Mutating a minibinder against a MIP18 family-like protein

The target was a MIP18 family-like domain-containing protein from Lactobacillaceae: MTDFKTTGMAALSQVIDPELGVDIVSLGLIYDVTNDAQGHCVVTMTLTMMGCPLTDILSNRIVTTMKAVAGVEDVAINLVWSPAWSIARMSREARVMLGV

The starting binder was a helical, 93-residue design: PDFEEVLREFQRLFRLANRGSSTEEFRYFLDEFYRLARDFIRDLRRRTGINLDEEEREADELYAAGFEANDREAFLNVFFNFLRLMMRLRRRR

Here is the predicted structure of the unmutated complex.
Amino acid sequence: MTDFKTTGMAALSQVIDPELGVDIVSLGLIYDVTNDAQGHCVVTMTLTMMGCPLTDILSNRIVTTMKAVAGVEDVAINLVWSPAWSIARMSREARVMLGV
Amino acid sequence: PDFEEVLREFQRLFRLANRGSSTEEFRYFLDEFYRLARDFIRDLRRRTGINLDEEEREADELYAAGFEANDREAFLNVFFNFLRLMMRLRRRR
């Protein structure tokens, strides 16, 4: 009995931030992931700052990745700025990798 | 200066800033992050001729955002984005 959030977060951990070389789940960028009975997936996420030039690249990779998950028919990105991203959301392993 | 040496200095400054607790301390670190970023961008531009206007603008914007920061997490977010900018510059050459 694996809920969708567990499956979705595992899938999203394959998406690498190309500037930092760390996956977006370990960076703490994914706040939630849901999929309804019709397969409408919503990924609620943030970025480390507004105006990030990676927004389109990461969004496209997320959509491609989540469309490959069983039961997902379409994917929407809900990009939010509240609560703001903070370093506290980053995993300990990611902080070690980045030297922070 | 060696790119990896500058990156290690950014990482060291971040770890020191993460121990900080006062606005005065965070403003000191803001100045240090900005100085290192500006010095590196100027050196890289001089040595390579690469157009770094966007990166210079981002450094200036991060510095300005630091003056608007009003808590520890806001300052640390700015400092982390200086590190992200440095990582991007590594990819530029």

The site on the target combined an acidic loop (Asp17, Glu19), a neighboring Thr48 and Met49, and a hydrophobic patch including Leu20, Trp85, Ile87, Leu98 and Val100. The binder met it mainly with helices 1 and 4. All structures and binding outcomes here were predicted by computation, and none was measured. Each variant was compared with its parent, the best design up to that point.

The first variant was L62I+E73V+F80I+N81F. The binder's Phe80 had rested against target Leu20, Thr48, Trp85, Met90 and Leu98, and its Asn81 had hydrogen-bonded to target Thr48. Leu62 had lain against target Met49, while Glu73 made little contact. The calculation strongly disfavored this variant. Ile80 reached only target Trp85 and Ile87, and Phe81 kept the packing but lost the hydrogen bonds. Both losses probably mattered, though neither was tested alone.

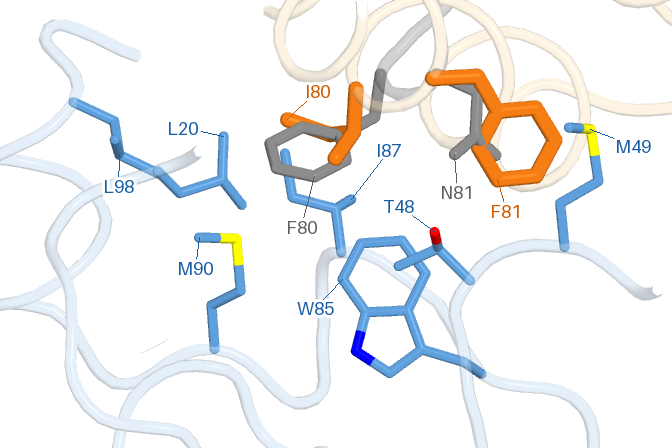
F80I and N81F near target Leu20, Thr48, Met49 and Trp85, with old side chains gray, new ones orange and target residues blue. Throughout, dashed lines are the polar contacts of just the one model drawn; the discussion ignores those that don't recur across predictions.

F14V+L83E changed the binder's Phe14, which had leaned on target Ile87 and Val100, and Leu83, which had grazed target Leu98 and Val100. It was predicted to bind far worse, and no reliable bound arrangement emerged. Shrinking an aromatic side chain and placing a charge beside a hydrophobic patch were both plausible causes.

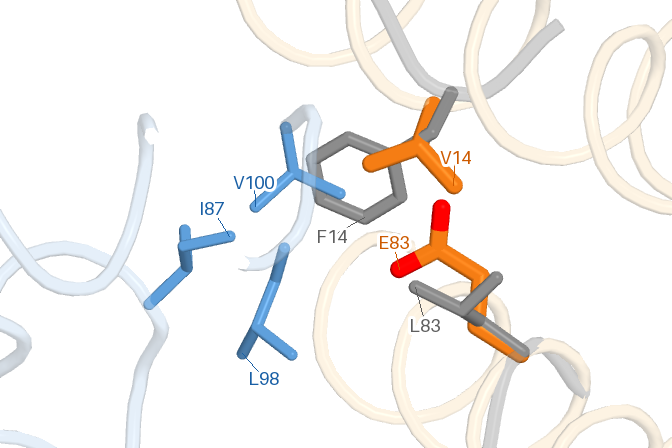
L83E and F14V, overlaid on the parent's pose, near target Ile87, Leu98 and Val100.

Next came N81S+R84K. Like Asn81, the binder's Arg84 had hydrogen-bonded to target Thr48, and it had also formed salt bridges with target Asp17 and Glu19. The variant was far inferior by the score. Lys84 kept the salt bridges, but neither new residue bonded to Thr48. Positive charge alone was apparently not enough here.

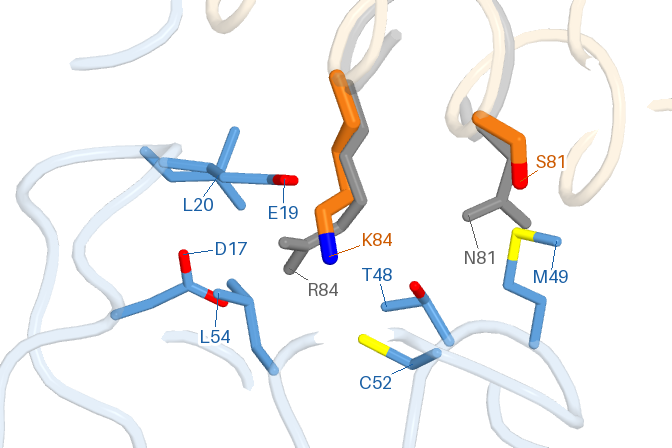
R84K and N81S near target Asp17, Glu19, Thr48 and Met49.

Q11V+R84Y+M87W+R88Y replaced Arg84 along with Arg88, another salt-bridge partner of target Glu19. The binder's Gln11 had bonded to the backbone of target Leu98, and Met87 had touched target Leu20. Predicted binding was much worse. Tyr84 hydrogen-bonded to target Asp17 and Trp87 reached target Leu98, but the salt bridges and the Gln11 bond were gone. Aromatic packing seemed a poor substitute for charge pairing at the acidic loop.

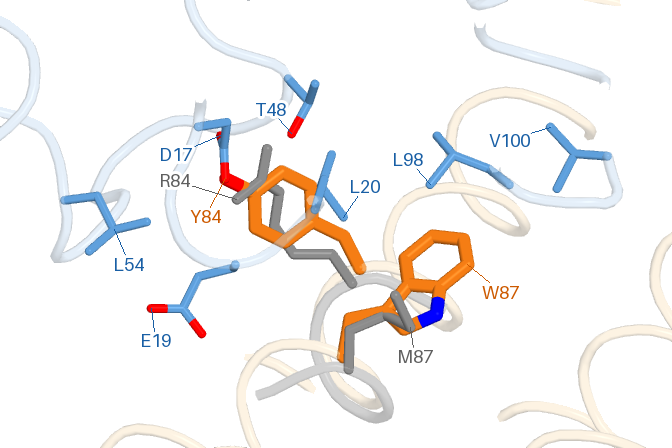
R84Y and M87W near target Asp17, Glu19, Leu20 and Leu98.

In R15K+N18T, the binder's Arg15 had bonded to the backbone of target Gly99, and Asn18 had just brushed target Arg95. The score was essentially unchanged, and the parent stayed. Lys15 merely lay against Gly99 and Thr18 made no lasting contact, suggesting that the Arg15 hydrogen bond contributed little.

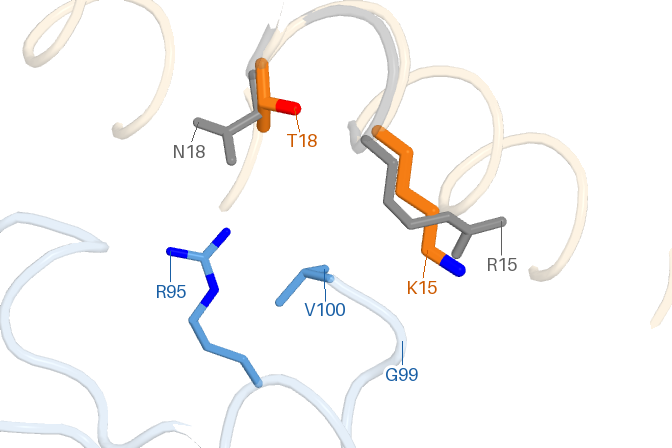
R15K and N18T near target Arg95, Gly99 and Val100.

M87K+R91G altered the binder's Met87, against target Leu20, and Arg91, against target Glu19. This variant was predicted to bind about as well as the parent and was not adopted. Lys87 still met Leu20, presumably through its aliphatic stem, while Gly91 lost contact. Arg91 had formed no salt bridge, which may explain why it was expendable.

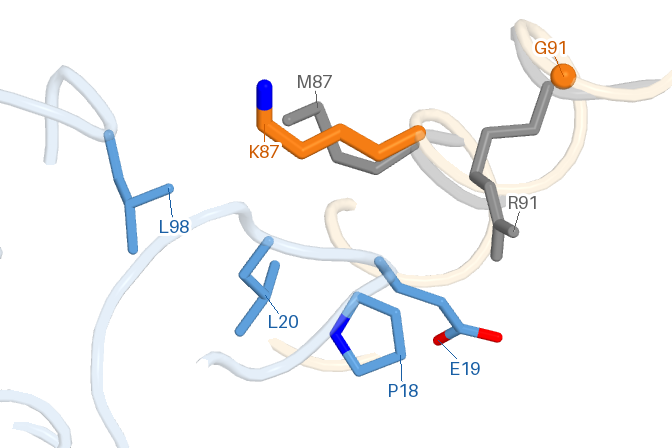
M87K and R91G near target Pro18, Glu19 and Leu20.

N77Y+N81M replaced two binder asparagines, both hydrogen-bonded to target Thr48, with Asn77 also bonded to the backbone of target Trp85. The calculation disfavored it. Tyr77 kept a bond to the Thr48 backbone but lost the one to Trp85. Met81 scarcely reached the target, and the binder's Arg84 also let go of Thr48. The larger side chains probably disturbed this close polar network.

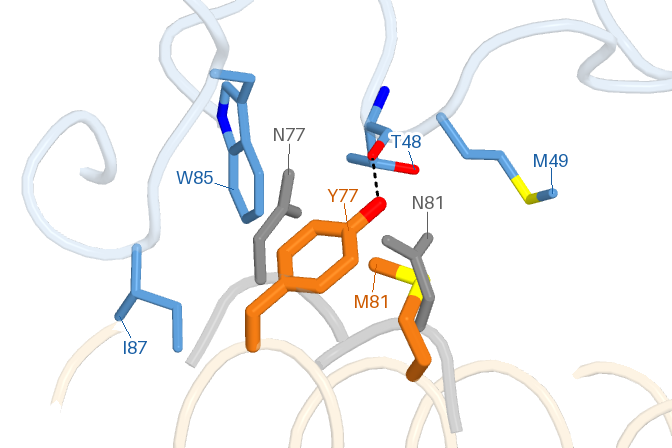
N77Y and N81M near target Thr48, Met49 and Trp85.

L83I+R91L changed the binder's Leu83, at the fringe of target Leu98 and Val100, and Arg91, against target Glu19. It was predicted to bind better and became the parent. Ile83 only grazed Val100 and Leu91 still lay against Glu19. Elsewhere, the binder's Phe80 gained contact with target Ile87, while Asn77 lost its bond to target Thr48. A subtle reseating of helix 4 may have helped, but the contacts gave no clear explanation.

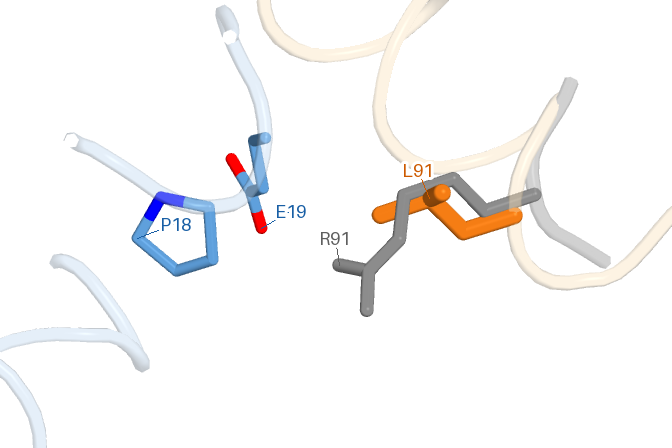
R91L near target Pro18 and Glu19.

In F14N+E58D, the binder's Phe14 had covered target Ile87 and Val100, and Glu58 had rested on target Met49. The variant was inferior by the score. Asn14 kept only Val100, the shorter Asp58 made no steady contact, and the binder's Phe80 slipped off Ile87. A small polar residue likely covered the hydrophobic patch less well.

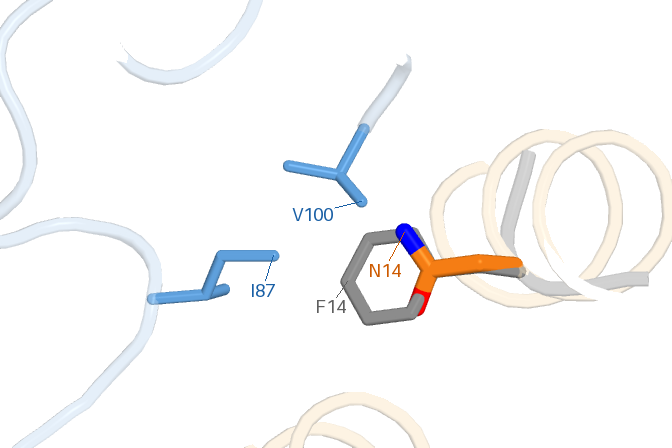
F14N near target Ile87 and Val100.

E58D+L62A+N77F+F80I altered the binder's Glu58 and Leu62, both on target Met49, Asn77, bonded to target Trp85, and Phe80, spread across the hydrophobic patch. It was heavily disfavored by the calculation. Positions 58 and 62 lost contact, Phe77 packed without hydrogen bonding, and Ile80 touched only Trp85. As in the first variant, isoleucine seemed unable to fill the space the ring had occupied.

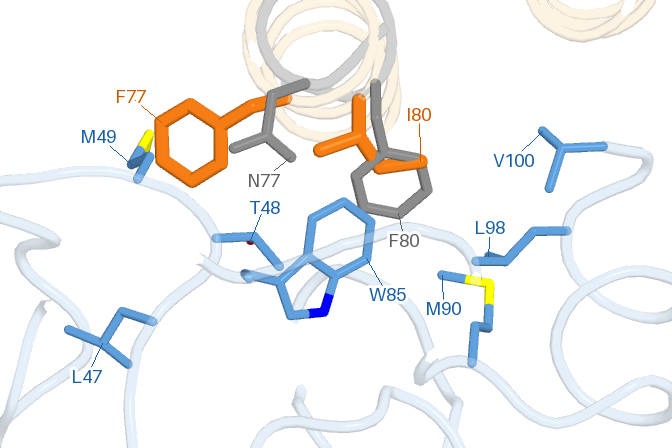
F80I and N77F near target Thr48, Met49, Trp85 and Leu98.

N18D+T48R+E61R+M87H followed. The binder's Asn18, Thr48 and Glu61 had made no steady target contact, and Met87 had touched target Leu20. This variant was superior by the score and became the parent, retaining L83I+R91L. Asp18 formed a salt bridge with target Arg95, His87 kept the Leu20 contact, and neither new arginine engaged the target. The new charge pair was the likeliest reason, although no variant isolated it.

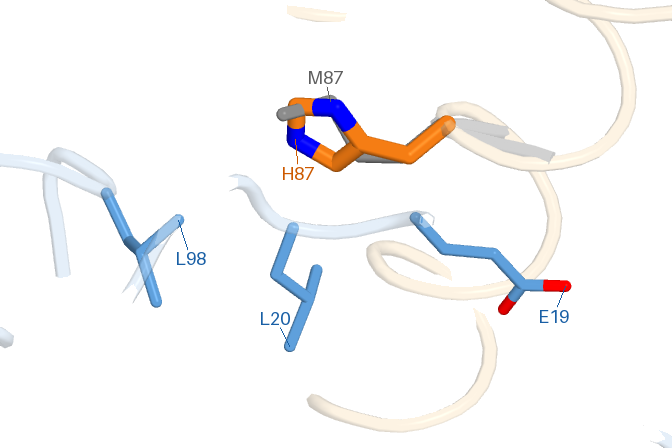
M87H near target Glu19, Leu20 and Leu98.

P1S+F3Y+D71E+F75R changed binder residues that had no lasting contact with the target. Predicted binding stayed about the same, and the parent was kept. The replacements made no steady contacts either, which probably explains the indifference.

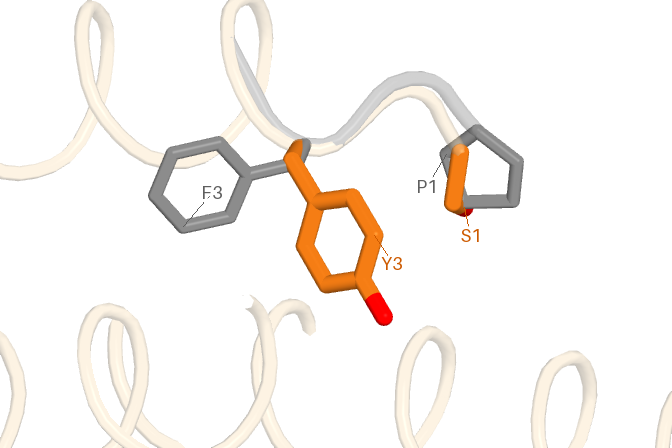
P1S and F3Y, with no target residue close enough to draw.

F14W+R88H changed the binder's Phe14, on target Ile87 and Val100, and Arg88, which had paired with target Glu19 and touched target Pro53. It was predicted to bind worse. Trp14 kept the same partners, though the binder's Arg15 lost its bond to target Gly99. His88 offered Glu19 a hydrogen bond in place of the salt bridge. Losing that charge pair may have been costly, as may the bulkier ring at position 14.

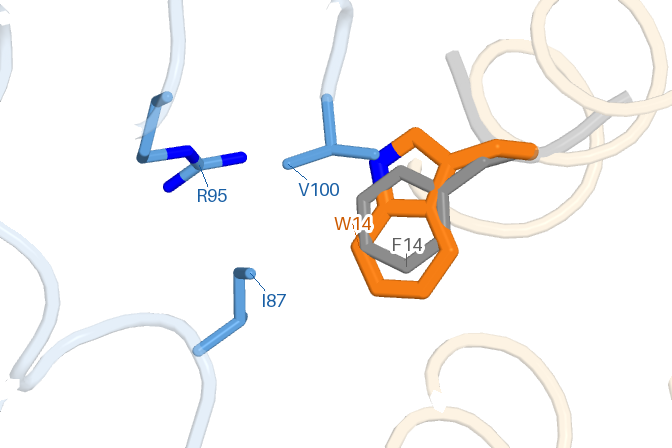
F14W near target Ile87, Arg95 and Val100.

In E58A+H87R+R88V+L91F, the binder's Glu58 had barely reached target Met49, His87 had touched target Leu20, and Arg88 and Leu91 had met target Glu19. The calculation favored the parent. Arg87 gained hydrogen bonds to the backbone of Glu19 and Leu20, but Val88 could form no salt bridge and Phe91 made only glancing contact. The new bonds apparently did not offset the losses.

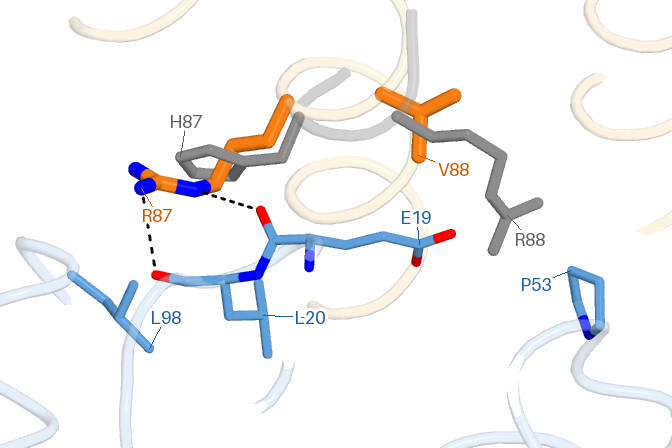
H87R and R88V near target Glu19, Leu20, Pro53 and Leu98.

E73D+R88M changed the binder's Glu73, hydrogen-bonded in this parent to target Ser86, and Arg88, paired with target Glu19. The variant was inferior by the score. Both new side chains touched the same partners without the polar bonds. Aspartate was probably too short, and methionine lacked the charge.

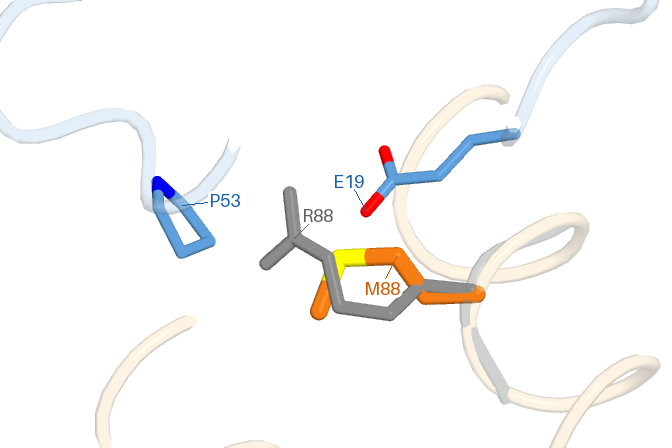
R88M near target Glu19 and Pro53.

F14W+R84I replaced the binder's Phe14, on target Ile87 and Val100, and Arg84, which had linked target Asp17, Glu19 and Thr48. It was predicted to bind far worse. Trp14 again kept its partners, but Ile84 only packed against target Leu20 and Thr48, and the binder's Asn81 lost its backbone bond to Thr48. The drop exceeded that of F14W+R88H, suggesting that Arg84 mattered more than Arg88.

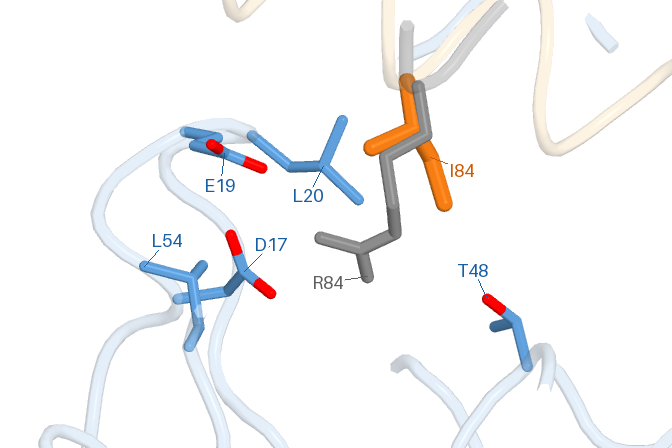
R84I near target Asp17, Glu19, Leu20 and Thr48.

The best design overall carried N18D+T48R+E61R+L83I+M87H+R91L and was predicted to bind far better than the starting design, with a confidently modelled interface: PDFEEVLREFQRLFRLADRGSSTEEFRYFLDEFYRLARDFIRDLRRRRGINLDEEEREADRLYAAGFEANDREAFLNVFFNFIRLMHRLRLRR

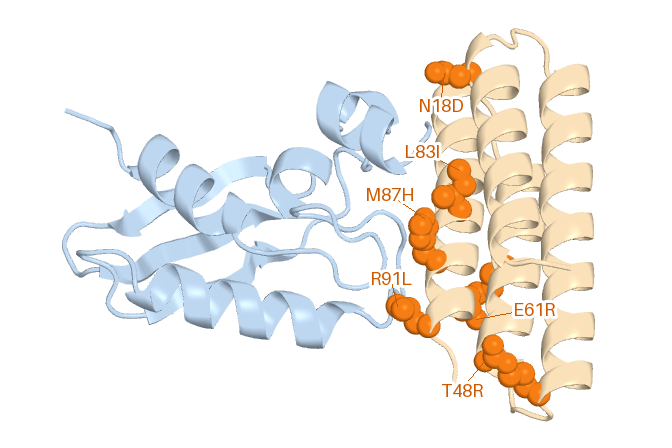
The final complex, with the target pale blue, the binder pale orange and side chains that differ from the start as orange spheres.

For this target, the predictions favored a hydrophobic center bordered by specific polar contacts, although mutations always came in groups and individual roles remain inferences. Binder positions 80 and 14 did best with phenylalanine, the first spanning the patch around target Leu20, Trp85 and Leu98, the second covering target Ile87 and Val100. Asparagines at binder positions 77 and 81 supplied hydrogen bonds to target Trp85 and Thr48. Arginine was favored at binder position 84, joining target Asp17, Glu19 and Thr48, and at 88, pairing with Glu19.

Around the rim, the favored binder had Asp18 opposite target Arg95, a hydrophobic Ile83 and Leu91, and room for variety at position 87. The calculations argued against shrinking either phenylalanine, replacing the two asparagines with bulky residues, or giving up either arginine. They also hinted that tryptophan at binder position 14 and an acid at 83 are best avoided.